Substitutions in a nanobody against a BON domain-containing protein

The target is a BON domain-containing protein from Devosia pacifica.

Target sequence, possibly a single domain of the protein: MRGGQPEKCISSRERAMRDMVMSAVRSKIARDRLRCDQVIISGRPMLTKYRERILRGEFENISLRRSILIADAVGVQIDLQVAA

Starting nanobody, numbered sequentially along the chain: EVQLLESGGGLVQPGGSLRLSCAASGRTSSIYAMGWFRQAPGKGREFVATIIWDFGDTYYGDSVKGRFTISRDNSKNTAYLQMNSLRAEDTAVYYCAANTTITVNFSPARGYDYWGQGTQVTVSS

The predicted pose of the binder on its target:
């Protein structure tokens, strides 16, 4: 019950950032027709069920940190602007 | 190359509604996202809303959540911004923008390569 949401303290900004990253990942996988064996996360190919959930837009169980790892694996650039 | 043409701006009373349109032409098959930004006099350009073209995911600026809705018509290569419950502080030039590269930019304006000329929205008694 508390997996991925131990409290309602996950910020709406963090959720929005995760969603933006995963929207780009979703588009990249679809446009480039990436196969699971082309997406290596921590030395392992992406699971088929995981790819299918991403393509359906199901991001609720993906942390922002995990979404950044996936973005790197699929070749989506994330532009982090440092405040002056 | 992508060209963007905004329409639908005008004068409206507080509490009123307007619908903006942004028609894309040129290499429209490469569009990843389309969005709206606004600039009031003496202020910087503010993110309003974006739609990711492939699956229709939408994102909104905090100041317009619940009042504005972005949508698309794929057959016309057009994005729409429905603006409801308009307020004086919504007065600005509204710019349509498009991005043809799949990237994530947490400074939203940086991710957009193509911009329209803008359409004026004035909310006044």
């Amino acid at each position: 019950m508390r997996g991925g949401q131990p409290e309602k303290c996950i910020s709406s900004r963090e959720r929005a950032m995760r969603d933006m990253v995963m929207s780009a990942v979703r588009s990249k996988i679809a446009r480039d027709r990436l196969r699971c064996d082309q997406v290596i996360i921590s030395g392992r190919p992406m699971l088929t069920k995981y790819r299918e959930r991403i393509l359906r837009g199901e991001f609720e169980n993906i942390s922002l940190r995990r979404s950044i790892l996936i973005a790197d694996a699929v070749g989506v650039q994330i532009d982090l602007q440092v405040a002056a | 190359e992508v060209q963007l043409l905004e329409s639908g701006g005008g004068l409206v009373q507080p509490g009123g509604s307007l619908r903006l349109s942004c028609a894309a032409s040129g290499r429209t098959s490469s569009i990843y996202a389309m969005g709206w930004f606004r600039q009031a006099p003496g202020k910087g350009r503010e993110f309003v809303a974006t739609i990711i073209w492939d699956f229709g995911d939408t994102y909104y600026g905090d100041s317009v959540k619940g009042r504005f809705t972005i949508s698309r018509d794929n057959s016309k290569n057009t994005a729409y911004l429905q603006m409801n419950s308009l307020r004086a502080e919504d007065t600005a030039v509204y710019y349509c923008a498009a991005n043809t590269t799949i990237t994530v930019n947490f400074s939203p304006a940086r991710g957009y390569d193509y911009w329209g000329q803008g359409t004026q929205v004035t909310v006044s008694s």

All structures and binding outcomes here are computed, and it would take experiments to confirm them.

1. What does N105->R in the binder's CDR3 do to target engagement? It is predicted to weaken it, so the starting design remains the incumbent, the best design so far. N105 only grazes the target's M20 and D79, whereas the arginine lies against D79 and forms a salt bridge with it. Binder F106 gains contact with target V21, but binder R110 loses its own bridge to D79, so one charge pair has merely replaced another.

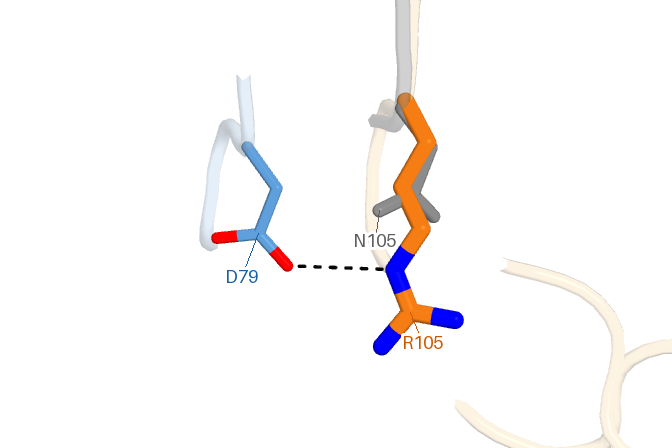
N105->R beside target D79, with the old side chain in gray, the new one in orange and the target residue in blue. In every panel, a dashed line is a polar contact in that particular model; some don't hold up in repeat predictions, and the text doesn't count them.

2. Is the variant with I31->L in CDR1 and R110->K in CDR3 worth pursuing? Yes, it is predicted to bind better, and it becomes the incumbent. Binder position 31 hydrogen-bonds to target R31 through its backbone, which works with either side chain. The lysine keeps the salt bridge to target D79 and hydrogen-bonds to target Q81, where the arginine only rested against it. The backbone of binder S30 also gains a hydrogen bond to target R31. These added bonds may explain the gain, though neither substitution can be credited alone.

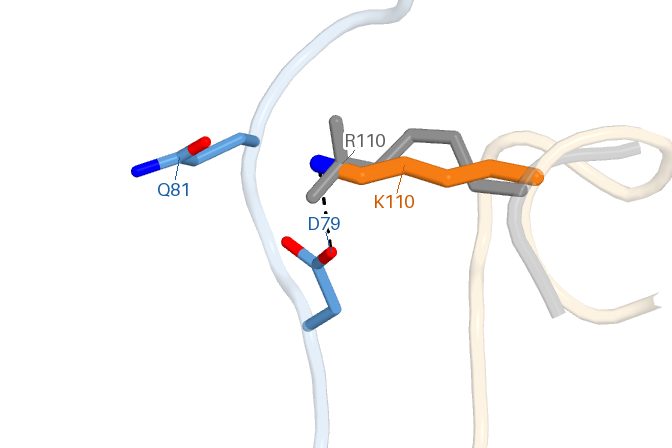
R110->K with target D79 and Q81.

3. Would the binder bind better or worse after Y59->R in CDR2 and I102->R in CDR3? Far worse, according to the prediction. Y59 lies across the target's D19, M20 and S23, hydrogen-bonding to S23 and the D19 backbone, and arginine retains only the M20 contact. I102 sits against the target's helix at A24, S27, K28 and R31. Its replacement gains a hydrogen bond to S27 but leaves A24 and brings a positive charge close to R31. Repulsion and lost packing are both plausible costs.

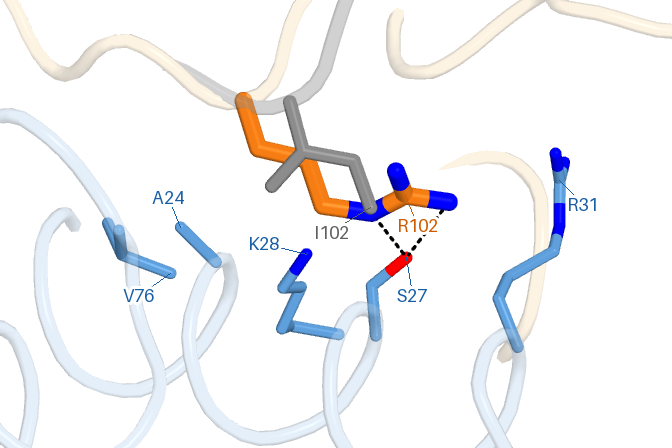
I102->R among target A24, S27, K28 and R31.

4. With K110 now in the binder, how does N105->R affect engagement? Weaker engagement is predicted, and the incumbent stays. The arginine again turns a marginal contact into packing and a salt bridge with target D79. This time nothing is lost elsewhere, so the displaced bridge of trial 1 cannot be the general explanation. The contacts do not account for this result.

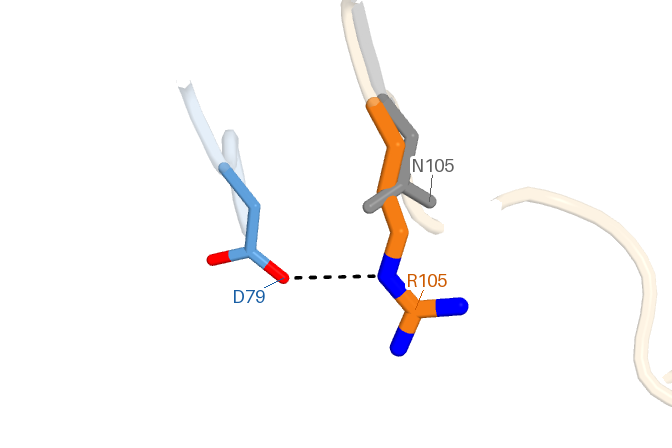
N105->R next to target D79.

5. Does the CDR3 pair I102->L and F106->N merit pursuing? No, its computed binding is much worse. Leucine keeps the target's A24 and K28 but lets go of S27 and R31. F106 touches a hydrophobic group of target residues: M17, V21, I78 and L80. Asparagine retains only L80 among these, while making hydrogen bonds to the target backbone at D79 and Q81. Binder V104 also shifts, losing target I78 and gaining M17. The new polar bonds may not repay the lost nonpolar contact, but the two substitutions cannot be judged separately.

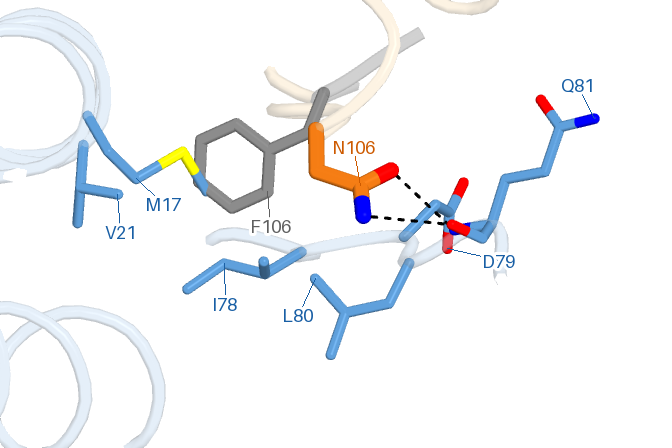
F106->N with target M17, V21, I78, D79, L80 and Q81.

6. Would binding improve or decline with Y59->L and V104->T? It is expected to decline sharply. Leucine lacks the tyrosine's reach and hydroxyl, so the hydrogen bonds to target D19 and S23 vanish, leaving only contact with M20. In CDR3, V104 nestles against the target's M20, V21 and I78 and pairs its backbone with those of Q77 and D79. Threonine loses M20 and the Q77 bond, and binder Y32 comes away from target A24. A hydroxyl may sit poorly in this greasy spot, although its share of the decline is unknown.

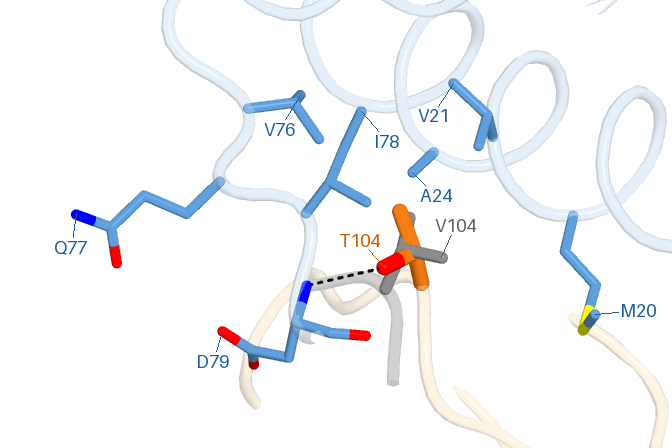
V104->T with target M20, V21, Q77, I78 and D79.

7. What is the consequence of I52->L in CDR2 for engagement? The prediction is essentially no change, so the incumbent keeps I52. Isoleucine only brushes the target's S23 and S27, and leucine brushes S23 alone, which fits a peripheral position accepting a similar side chain. A few contacts disappear elsewhere without evident cost, including the salt bridge from binder D57 to target R26.

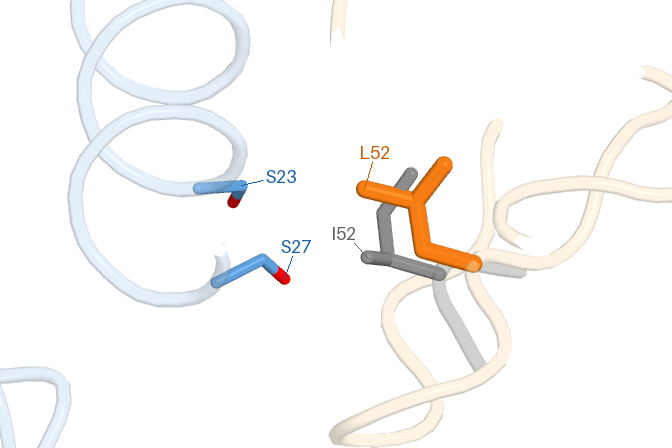
I52->L near target S23 and S27.

8. Is D57->E in CDR2 worth pursuing for binding? Yes, modelled binding improves, and E57 joins the incumbent. Both acids rest against target S23, hydrogen-bond to it and form a salt bridge with target R26. Since the partners are the same, the contacts alone do not explain the gain. Glutamate's extra methylene may let it make those interactions with less strain.

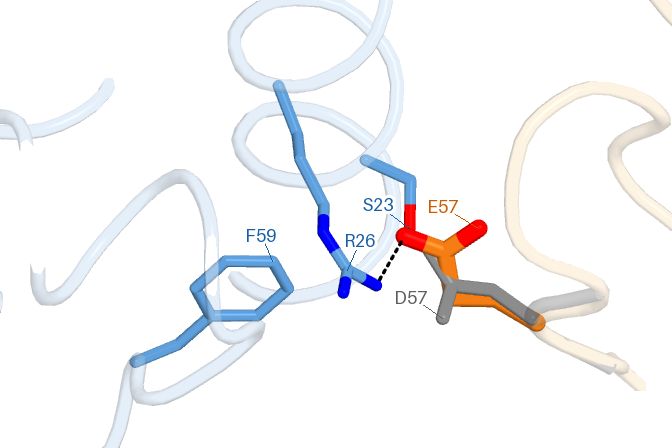
D57->E with target S23, R26 and F59.

9. Would the binder fare better or worse with F55->Q and E57->Y, both in CDR2? Its predicted binding is far worse. In the incumbent, the F55 ring lies against the target's R26 and A30, while E57 pairs with the charge of that same arginine. The variant cannot be placed reliably on the target, so its contacts are unknown. Removing both the nonpolar cover and the charge partner of R26 is a possible cause.

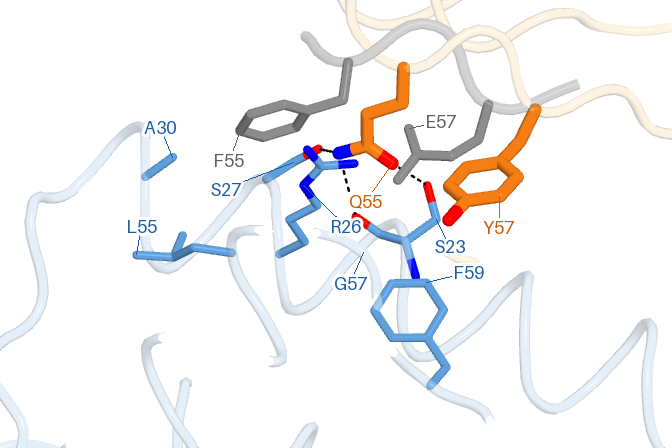
F55->Q and E57->Y with target S23, R26, S27 and A30.

10. How does engagement respond to D54->Q in CDR2 together with F106->Y? It is computed to become much weaker. D54 hydrogen-bonds to target S27 and forms a salt bridge with target R31, whereas neutral glutamine hardly reaches the surface. Tyrosine at 106 gives up the target's M17, I78 and L80 and a backbone bond to D79, settling against M20 instead. Binder L31, Y32 and Y59 each lose a hydrogen bond too. The missing acid probably matters, but both ends of the interface change at once.

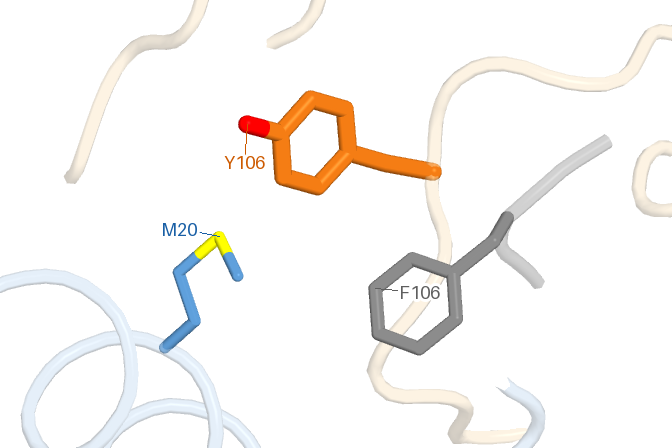
F106->Y near target M20, with the old binder overlaid on the new pose.

11. Is there a binding case for I52->Q with I102->D? No, the variant is predicted to bind far worse. No trustworthy bound arrangement emerges, so only the old contacts can guide interpretation. I52 is at the fringe, while I102 lies along the target's A24, S27, K28 and R31. An acid might seem suited to those basic neighbours, but lysine and arginine also have long hydrocarbon stems, and aspartate is short and costly to strip of water. That could explain the loss, though Q52 may contribute.

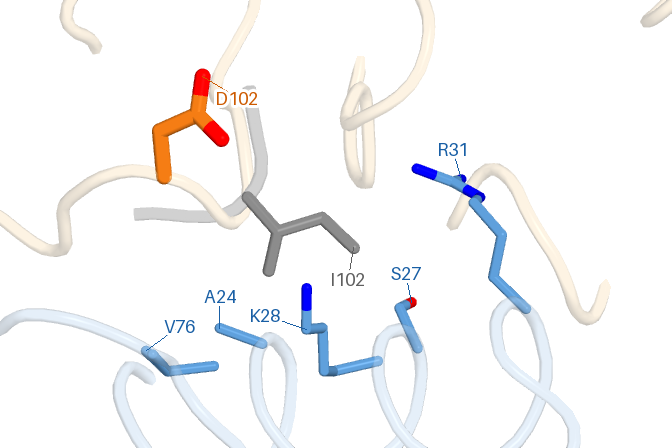
I102->D with target A24, S27, K28 and R31.

12. Would the incumbent, now carrying E57, bind better or worse after N105->R? Worse, the prediction indicates. Arginine once more replaces a glancing contact with a salt bridge to target D79, and binder T103 picks up target Q77. The substitution has now lost in three backgrounds despite its attractive charge pair. The cost of desolvating and immobilizing a long side chain might be responsible, but the contacts do not show it.

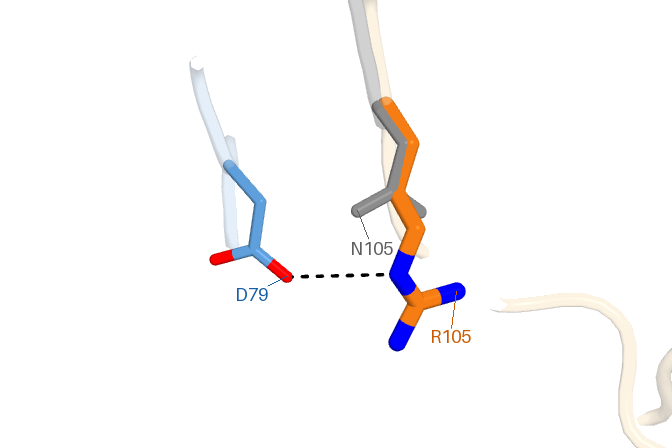
N105->R alongside target D79.

13. What does Y59->R alone mean for engagement? Little change is expected, and the incumbent keeps Y59. Arginine touches only target M20, giving up the hydrogen bonds to D19 and S23, and binder F106 loses its backbone bond to target D79. The tyrosine's network therefore looks dispensable here. This points to I102->R as the likelier problem in trial 3, although that binder had D57.

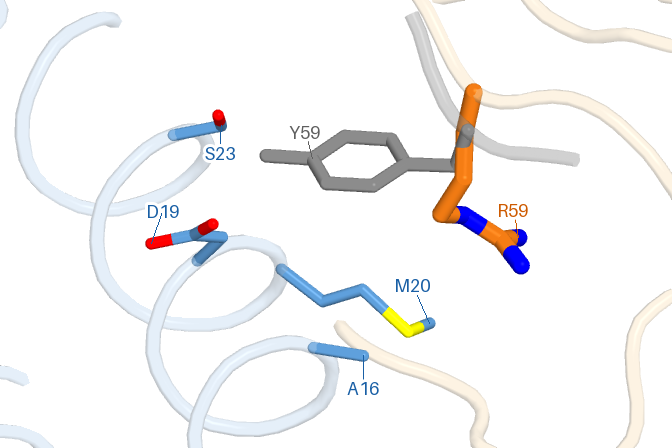
Y59->R with target A16, D19, M20 and S23.

14. Is the I102->V variant worth taking further? Not for binding, which is predicted to be about the same, so I102 stays. Valine holds on to the target's A24, S27 and R31 but no longer reaches K28, while binder Y32 gains contact with target R31. A slightly smaller, beta-branched hydrophobic residue seems sufficient for this stretch of helix.

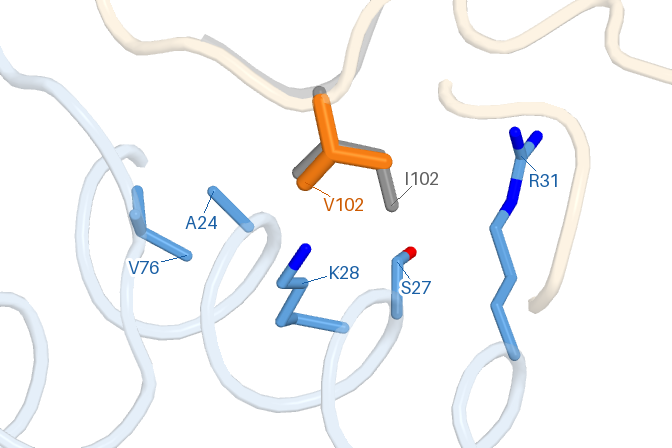
I102->V beside target A24, S27, K28 and R31.

15. Would the binder bind better or worse after E57->R and K110->Y? Much worse, as modelled. R57 abandons target S23 and puts a positive charge near target R26, where there had been a salt bridge. It instead contacts the target's F59 and the backbone of target G57. K110 only skims target Q81 in this incumbent, and tyrosine lies more fully against Q81 and A83. The charge reversal is the more obvious suspect, though it is not tested alone.

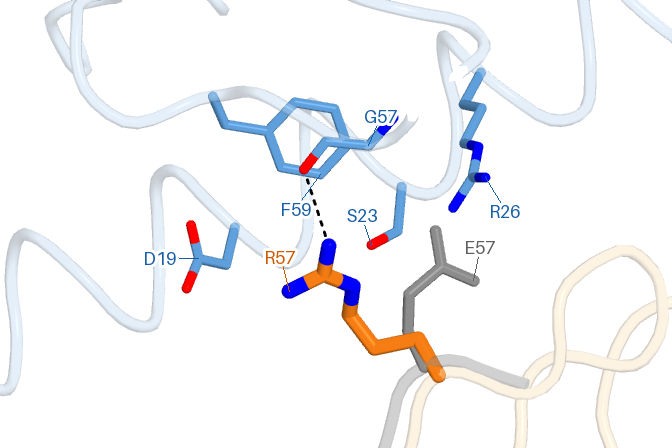
E57->R with target S23, R26, G57 and F59.

16. What follows for engagement from F55->G and E57->D? A large loss is predicted, and the variant has no dependable placement on the target. Glycine removes the ring that covers the target's R26 and A30 and makes the loop more flexible. Aspartate simply restores the earlier partner of target S23 and R26. Because this variant differs from the incumbent of trials 3 to 7 only at position 55, the loss of a defined complex points to F55->G.

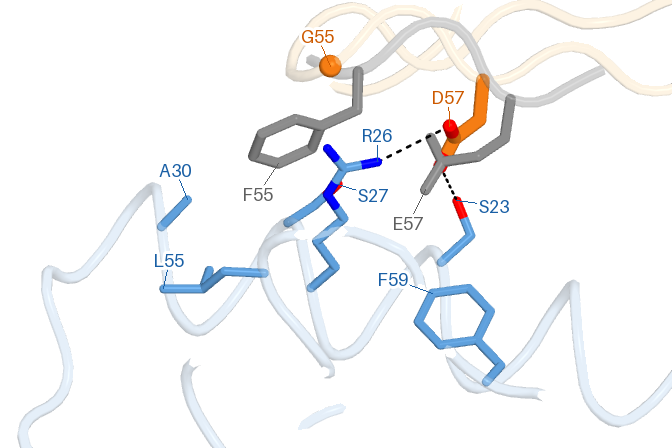
F55->G and E57->D with target S23, R26, S27 and A30.

17. Is F106->Y with S107->M in CDR3 worth pursuing? No, it is expected to bind worse. As in trial 10, the tyrosine leaves the target's M17, I78, D79 and L80 for M20. Methionine also moves onto M20, forfeiting the hydrogen bond from binder S107 to the backbone of target Q81. Binder V104 loses its backbone pairing with target Q77 and D79. The loop appears to rearrange, perhaps into a position that suits these two side chains poorly.

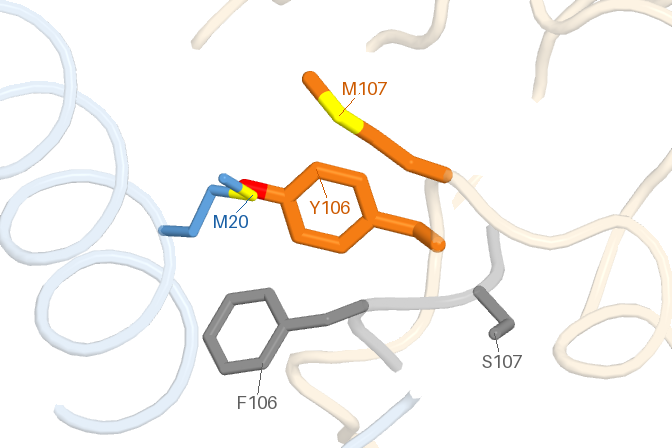
F106->Y and S107->M near target M20, with the old binder superimposed on the new pose.

18. Would the binder bind better or worse after F106->I and P108->T in CDR3? Better, by prediction, and this variant becomes the incumbent. Isoleucine trades the phenylalanine's contacts for target M20, binder S107 joins it there, and binder N105 settles against target Q81. Neither proline nor threonine at 108 makes lasting contact with the target. V104 loses the same backbone pairing as in trial 17, so that loss does not distinguish the outcomes. Isoleucine may fit M20 better, or removing proline may ease the loop's shift, and this trial cannot separate the two.

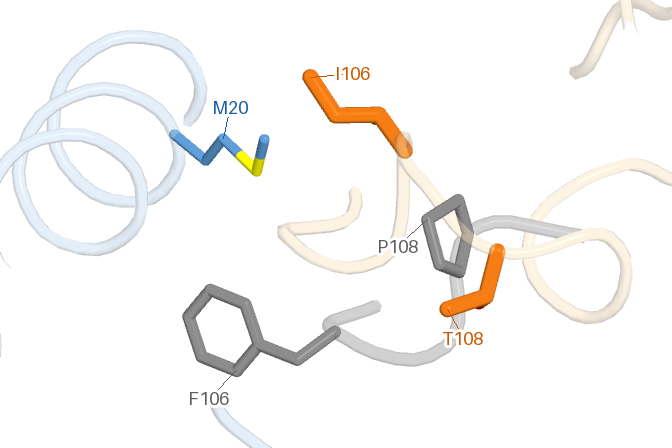
F106->I and P108->T with target M20, the old binder laid over the new pose.

The best design overall is that of trial 18, carrying I31->L, D57->E, F106->I, P108->T and R110->K. It is predicted to bind far better than the starting nanobody, and its interface is modelled with confidence.

Final sequence: EVQLLESGGGLVQPGGSLRLSCAASGRTSSLYAMGWFRQAPGKGREFVATIIWDFGETYYGDSVKGRFTISRDNSKNTAYLQMNSLRAEDTAVYYCAANTTITVNISTAKGYDYWGQGTQVTVSS

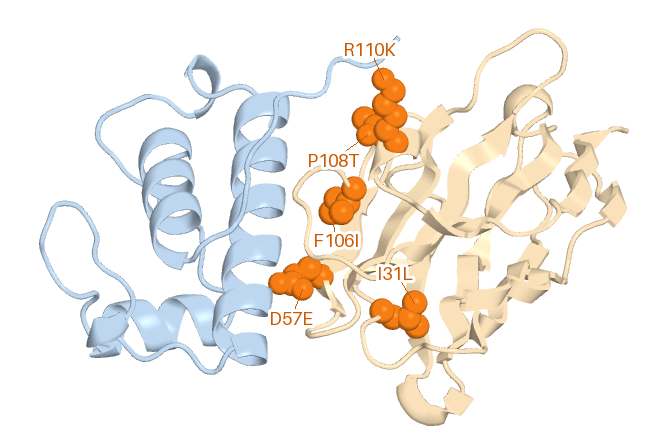
The whole final complex, with the target in pale blue, the binder in pale orange and the side chains that differ from the start as orange spheres.

The predictions favor a binder that follows the target's helix from D19 to R31, offering acids to its arginines and nonpolar side chains to the surface around them. In CDR2, that means D54 facing target R31, glutamate in preference to aspartate at 57 facing target R26, and the F55 ring over target R26 and A30. CDR1 adds backbone hydrogen bonds from S30 and L31 to target R31, and a bond from Y32 to the backbone of target A24. Binder Y59 is well connected but can give way to arginine, and position 52 accepts leucine.

In CDR3, the predictions favor compact hydrophobic residues: isoleucine or valine at 102 against the helix, V104 against target V21 and I78, and I106, accompanied by T108, against target M20. They disfavor arginine at 105 despite its salt bridge, and glycine at 55. With less certainty, because the evidence comes from paired substitutions, they also argue against a charge at 102, losing the acid at 54 or 57, threonine at 104, and asparagine or tyrosine at 106.